The starting design was a nanobody (VHH) modeled against a CatB-related O-acetyltransferase from Negativicutes.

Target: MNNYISENDREIIIGNDVWIGAGCIIFEGVTIGDGAVVAAGSVITKDVPPYAVIGGVNRILKYRFSKDIIEKLLKIQWWNWDDEKIRENVVLMQDVEAFIAKNYNE

Starting design: QVQLVESGGGLVQPRGSLRLSCAASGFTVSSYKMSWYRQAPGKEREMVSTIYADMDITNYSDSVKGRFTISRDNAKNTVYLHMNSLKPEDTAVYYCNARWGGEDPWGQGTQVTVSS

Folding the sequences together gives this model.
């Protein structure tokens, strides 16, 4: 097996709970943060912050939640829970403040 | 030319405090994800804290949560790491990094030594 050096490889990293619309162009080496939404037809050439709604050419349109809620969601990382725990909380996830009140301990 | 310069390291007693600075030139710190990493002798470099582009969303490794605070001063184009309640296991070279999307710039590092 040839020794492959990967220091210059630039992969696209897509976080959890991400939605990407049709027809997007995403450059190599870009990370799409957890919870981000990439609007259809976007051209993304730099990292997308977590829970940002981005469109056009790297244009942040809004965030899905307030800063405080986003920081708590990033600590909870519900996407790492086992299936049973997710199932027990799926209805509550529709109400992010109630979800956080139940699951955030810090 | 893009450059990051760390400063503020030193020798400190346990439970002490330090403030590290990462002065950036050639780019605007608010436009990029900025992180502090550290590397202790014989260990891999590990993430300590991150402050995200645009909105000041922050994240911390479990080992420093509640003790360290990352912040950004856009007027000075500088990122800080306020370190409180320092422990001997915090001894490391601390590096500042910007997520540039190509060759990510790193500083040369600043040594933090917490006496045992």
């Amino acid at each position: 097996m040839n020794n492959y050096i990967s220091e210059n490889d630039r992969e696209i990293i897509i976080g959890n709970d991400v939605w990407i619309g049709a027809g997007c162009i995403i450059f190599e080496g870009v990370t799409i943060g957890d919870g981000a939404v990439v609007a259809a037809g976007s051209v993304i050439t730099k990292d997308v912050p977590p829970y940002a709604v981005i469109g056009g050419v790297n244009r942040i349109l809004k965030y899905r939640f307030s800063k405080d809620i986003i920081e708590k969601l990033l600590k909870i990382q519900w996407w790492n829970w086992d299936d049973e725990k997710i199932r027990e909380n799926v209805v509550l996830m529709q109400d992010v403040e109630a979800f956080i009140a139940k699951n955030y301990n810090e | 030319q893009v450059q990051l310069v760390e400063s503020g390291g030193g020798l400190v007693q346990p439970r002490g405090s330090l403030r590290l600075s990462c002065a950036a030139s050639g780019f605007t710190v608010s436009s990029y994800k900025m992180s502090w990493y550290r590397q202790a002798p014989g260990k891999e470099r590990e993430m300590v804290s991150t402050i995200y582009a645009d909105m000041d969303i922050t994240n911390y490794s479990d080992s420093v949560k509640g003790r360290f605070t990352i912040s950004r001063d856009n007027a000075k184009n500088t990122v800080y790491l306020h370190m409180n309640s320092l422990k001997p296991e915090d001894t490391a070279v601390y590096y500042c990094n910007a997520r540039w999307g190509g060759e990510d710039p790193w500083g040369q590092g600043t040594q933090v030594t917490v006496s045992s």

Residues are numbered sequentially along each chain, without an antibody numbering scheme. The binder's CDR2 lay across the target's loop residue P50, strand residues I60 and Y63, and a helix bearing K67, I70, E71 and K75. Framework K65 rested against target K75, and CDR3 reached a neighboring loop surface through R99. All structures and binding outcomes here were computed, not measured. Each variant was compared with its parent, the best design up to that point.

The first variant combined Y52->E, A53->S and D54->P in CDR2. Y52 had rested on target P50, A53 had grazed P49 and Y63, and D54 had touched I60 and hydrogen-bonded to Y63. It ranked far worse, and no reliable binding arrangement emerged. Losing a ring and a hydrogen bond while constraining the backbone could all have contributed.

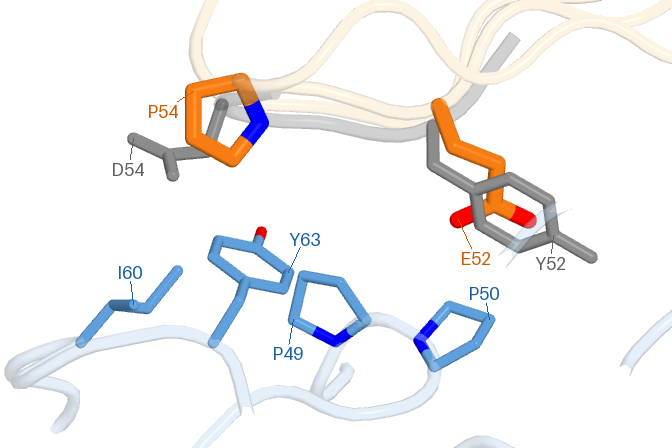
D54->P and Y52->E near target P49, P50, I60 and Y63, with old side chains gray, new ones orange and target residues blue. The close-ups each come from a single predicted structure, whose polar contacts are dashed; the discussion ignores those that don't recur across predictions.

K33->T, T58->K and D104->E came next. Of the old residues, only T58 engaged the target, hydrogen-bonding to E71 through backbone and side chain. This variant was predicted to bind better and became the parent. The binder shifted, K58 kept the backbone bond, and E104 brushed target D9, while hydrogen bonds from D56 to K67 and N59 to K75 disappeared. Lysine may suit the acidic E71, but its contribution was not isolated.

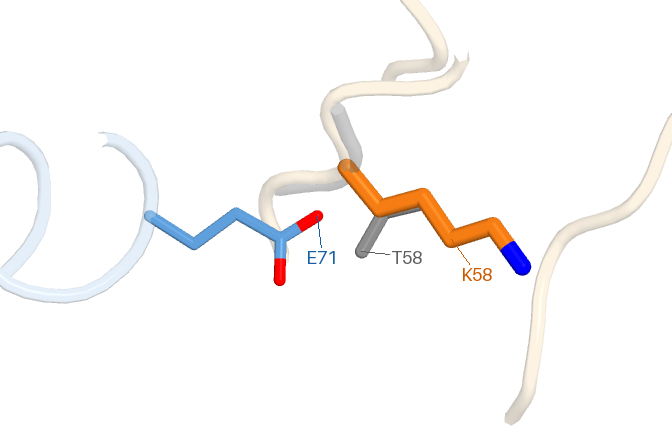
T58->K beside target E71.

Another variant carried Y32->S, M55->R and E103->L. Y32 had no lasting contact, M55 lay against target Y63 and K67, and E103 skimmed D9. It ranked about level with the parent, which was retained. R55 preserved methionine's contacts and hydrogen-bonded to the backbone of target F65, and L103 met I5. Other contacts appeared, but I57 left P50, so gains and losses may have canceled.

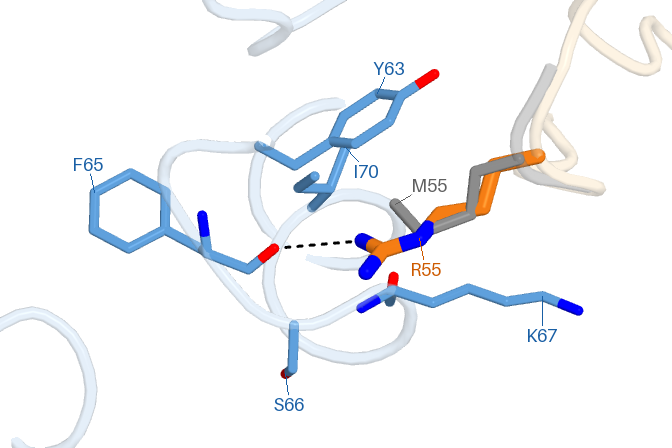
M55->R among target Y63, F65, S66, K67 and I70.

Y52->F, M55->W and I57->R altered the residues covering target P50, Y63, K67 and, through I57, I70. The result was a far poorer predicted binder that could not be placed with confidence. Bulk at 55 or charge at 57 may have disrupted this largely nonpolar patch, although loss of the tyrosine hydroxyl could not be excluded.

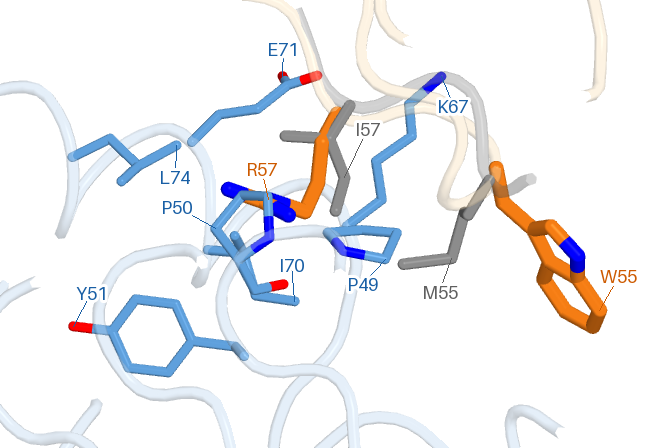
I57->R and M55->W overlaid on the parent's pose, near target P50, K67, I70 and L74.

W100->I replaced a CDR3 residue that had no persistent contact with the target. The substitution was predicted to stabilize the complex and was carried forward. I100 made no lasting contact either, so the interface offered no direct explanation; an effect on loop shape was possible. The new parent again showed the D56 backbone bond to target K67.

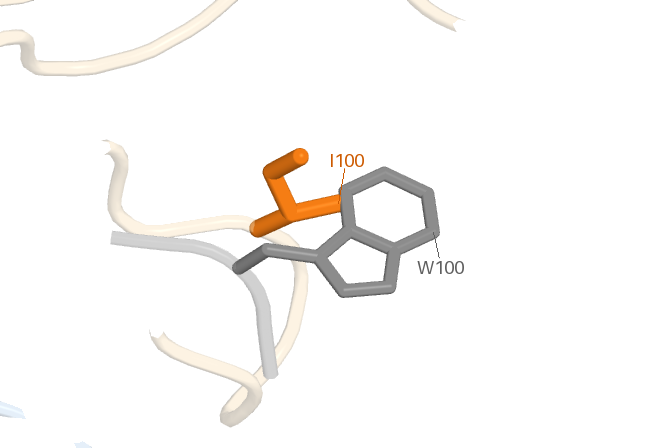
W100->I, with no target residue close enough to draw.

D54->L exchanged the aspartate that touched target I60 and hydrogen-bonded to Y63 for a nonpolar residue of similar size. Predicted binding was far worse, with no dependable pose. Leucine cannot accept a hydrogen bond, which suggested that the small polar side chain helped position CDR2.

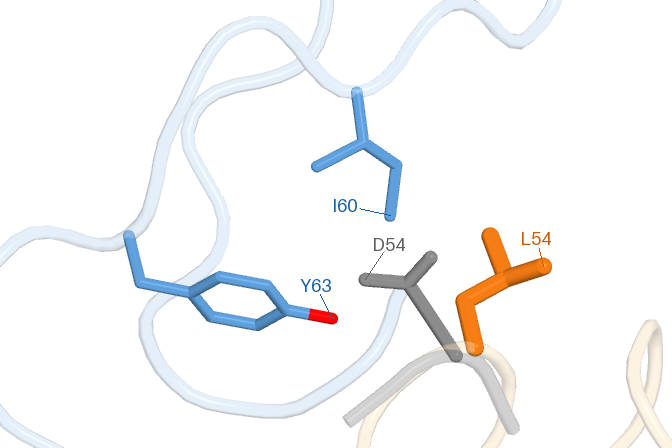
D54->L beside target I60 and Y63.

A53->G removed a methyl group from a residue only lightly touching target P49 and Y63. The variant ranked worse. Those light contacts survived, but D54 no longer nestled against Y63, and K58 approached the like-charged target K67. Glycine's flexibility may have loosened the loop.

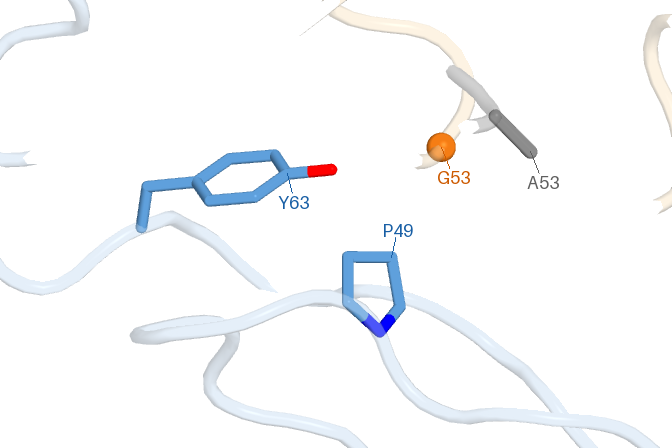
A53->G near target P49 and Y63.

Y52->R, D56->N and I57->V changed the tyrosine on target P50, the aspartate whose backbone bonded to K67, and the isoleucine spanning P50, Y63 and I70. Together they were predicted to destabilize the complex greatly, leaving its geometry uncertain. Asparagine could in principle keep a backbone bond, so the changes over P50 were the likelier causes.

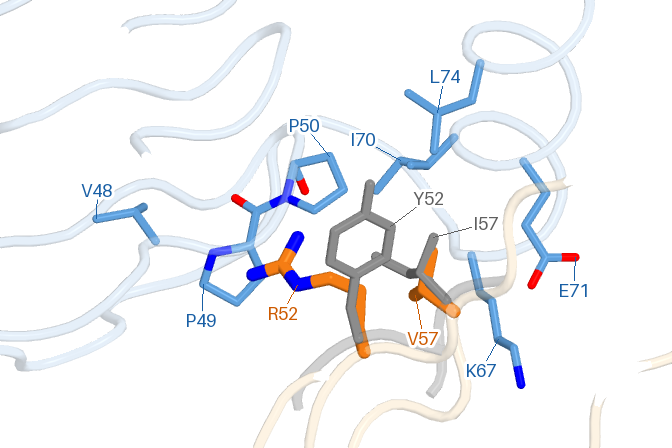
Y52->R and I57->V overlaid on the parent's pose, near target P49, P50, I70 and L74.

Y52->K, D54->S and D56->H replaced residues contacting target P50, the I60 and Y63 pair, and K67, respectively. This variant ranked far below the parent and found no convincing fit. Removing the ring and both carboxylates made CDR2 more positive near a lysine-bearing helix, a plausible liability, though no single substitution could be blamed.

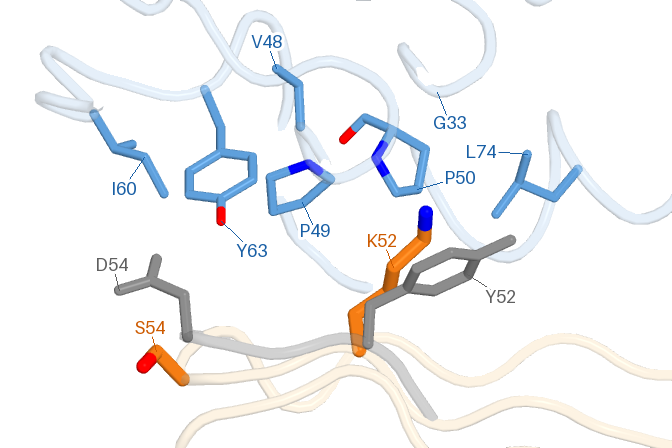
Y52->K and D54->S overlaid on the parent's pose, near target P50, I60 and Y63.

In CDR1, Y32->D replaced a tyrosine that did not regularly meet the target. The variant was a better predicted binder and took over as parent. D32 also formed no consistent contact. Longer-range attraction to a basic residue such as target K46 was conceivable, but the contacts did not account for the gain.

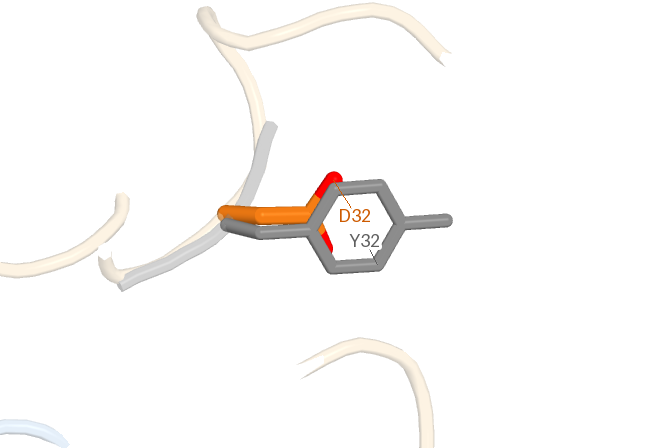
Y32->D, with no target residue within drawing range.

I57->L was combined with G101->Q and G102->D. I57 had covered target P50, Y63 and I70, while the CDR3 glycines lightly touched the loop at T45 and K46. The combination was predicted to bind worse. L57 kept P50 and I70 but traded Y63 for K67, the new CDR3 residues made no stable contact, and R99 lost its close packing with D47. Either leucine's different branching or a less flexible CDR3 might have been responsible.

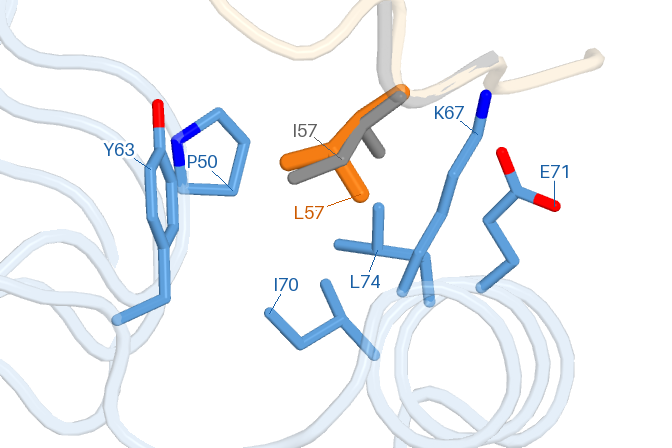
I57->L among target P50, Y63, K67, I70 and L74.

Y52->L changed only the residue lying on target P50. It ranked far worse. Leucine still reached P50, but I57 slid from P50 and Y63 toward K67, and M55 replaced D56 as the backbone partner of K67. Aromatic rings stack well against proline, and the tyrosine probably also held its neighbors in register.

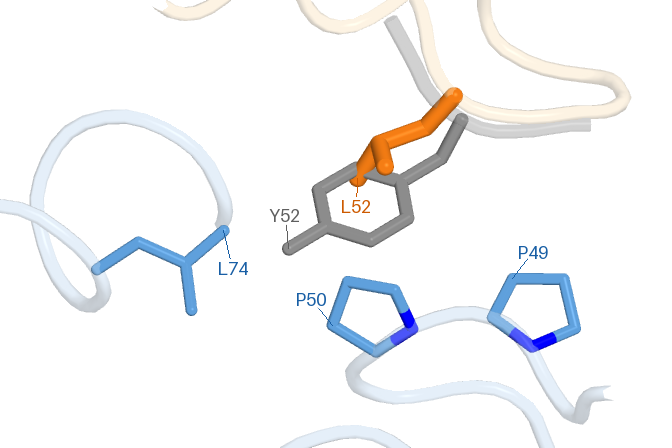
Y52->L near target P49, P50 and L74.

K58->D reversed the charge of the residue whose backbone bonded to target E71. This was predicted to destabilize the complex. The backbone bond persisted, but D58 put a negative charge close to E71, and I57 lost P50. Repulsion was the likely cost, consistent with both threonine and lysine having been accommodated here.

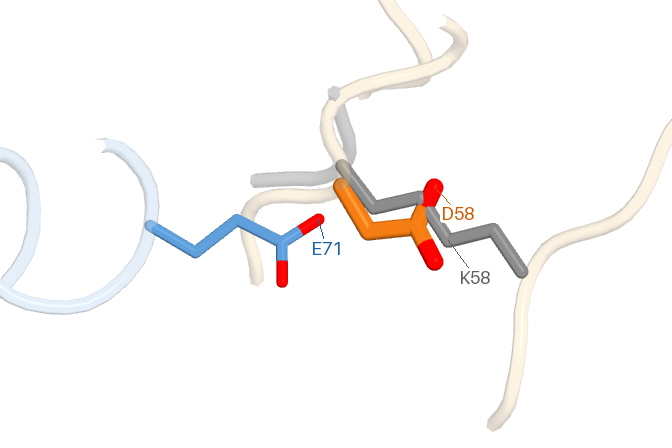
K58->D beside target E71.

A53->E, D54->Y and N59->Q were introduced together. A53 had been at the fringe of target P49 and Y63, D54 had touched I60 and bonded to Y63, and N59 now leaned on L74. The variant was a poorer predicted binder. E53 and D32 formed salt bridges with target K46, E53 made a backbone hydrogen bond to Y63, and Q59 stayed on L74. Y54 lay against I60 and Y63 without aspartate's hydrogen bond, while I57 lost P50 and R99 lost its bond to T31. The new contacts apparently did not repay these losses.

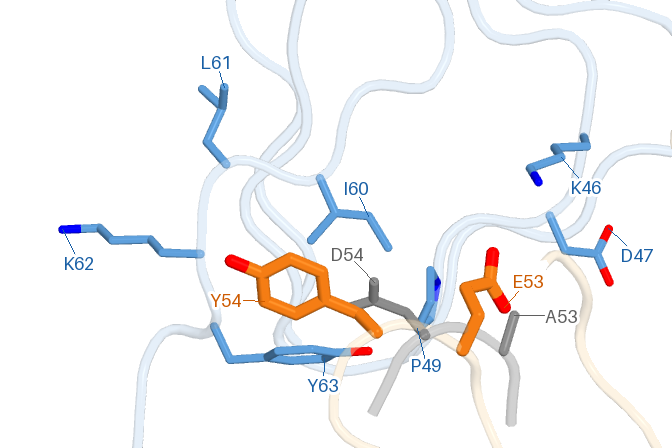
D54->Y and A53->E near target K46, P49, I60 and Y63.

Y52->P, D54->Y and G102->H replaced the ring on target P50, the hydrogen-bond partner of Y63, and a glycine skirting G29, T45 and K46. Binding was predicted to be far worse, and no trustworthy pose was obtained. Since Y54 had allowed a pose before, P52 or H102 probably added to the damage.

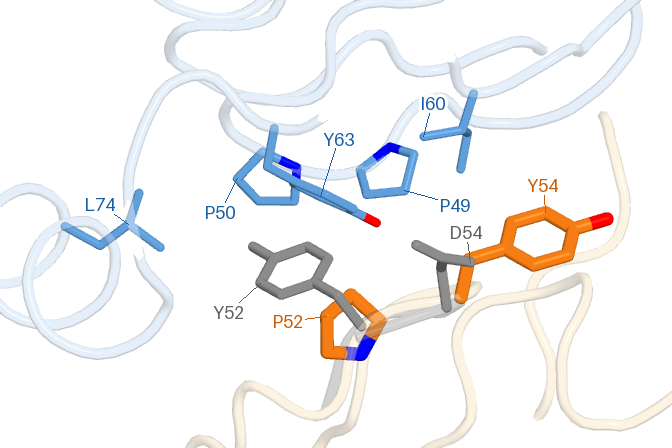
D54->Y and Y52->P near target P49, P50, I60 and Y63.

R99->F substituted the CDR3 arginine that formed a salt bridge with target D47 and hydrogen-bonded to T31 and the G29 backbone. The variant ranked far worse. F99 settled against G29, V30 and D47 but made none of those polar bonds, suggesting that this site needed a charged hydrogen-bond donor more than a nonpolar surface.

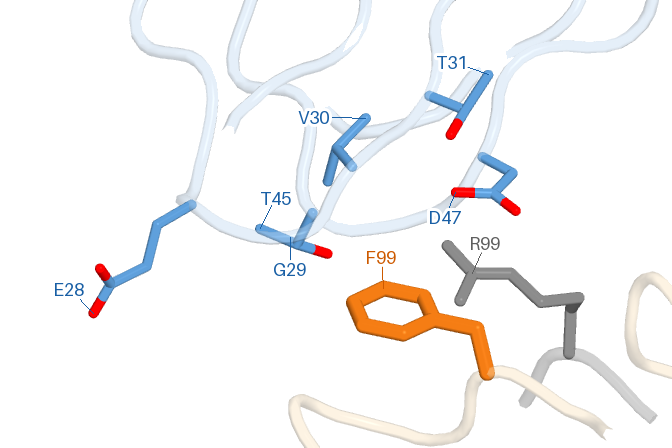
R99->F among target G29, V30, T31 and D47.

The best design therefore carried Y32->D, K33->T, T58->K, W100->I and D104->E. It ranked far better than the start, and its interface was predicted with moderate confidence.

Final design: QVQLVESGGGLVQPRGSLRLSCAASGFTVSSDTMSWYRQAPGKEREMVSTIYADMDIKNYSDSVKGRFTISRDNAKNTVYLHMNSLKPEDTAVYYCNARIGGEEPWGQGTQVTVSS

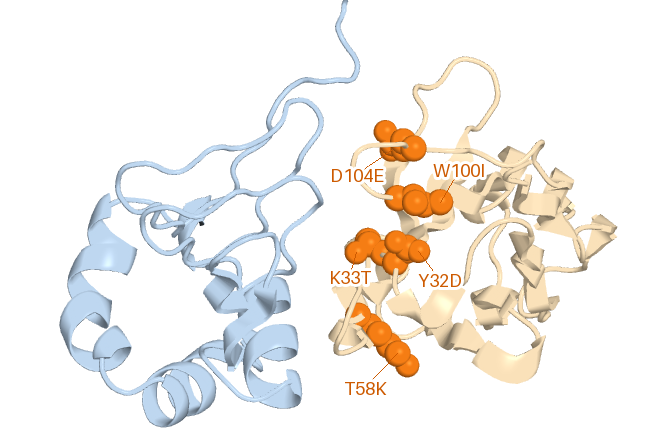
The final complex, with the target pale blue, the binder pale orange and side chains that differ from the start as orange spheres.

For this target, the predictions favored a binder with tyrosine at 52 over target P50, aspartate at 54 bonded to Y63, and arginine at 99 engaging G29, T31 and D47. Around these, they supported alanine over glycine at 53 and lysine over aspartate at 58, beside target E71. Less certainly, they favored isoleucine at 57 across P50, Y63 and I70, with a long, flexible side chain at 55. Aspartate at 32 and isoleucine at 100 helped without lasting target contacts. They disfavored giving up the ring at 52, replacing the polar side chains at 54 or 99 with nonpolar ones, and adding new contacts at the expense of those already holding CDR2 and CDR3 in place.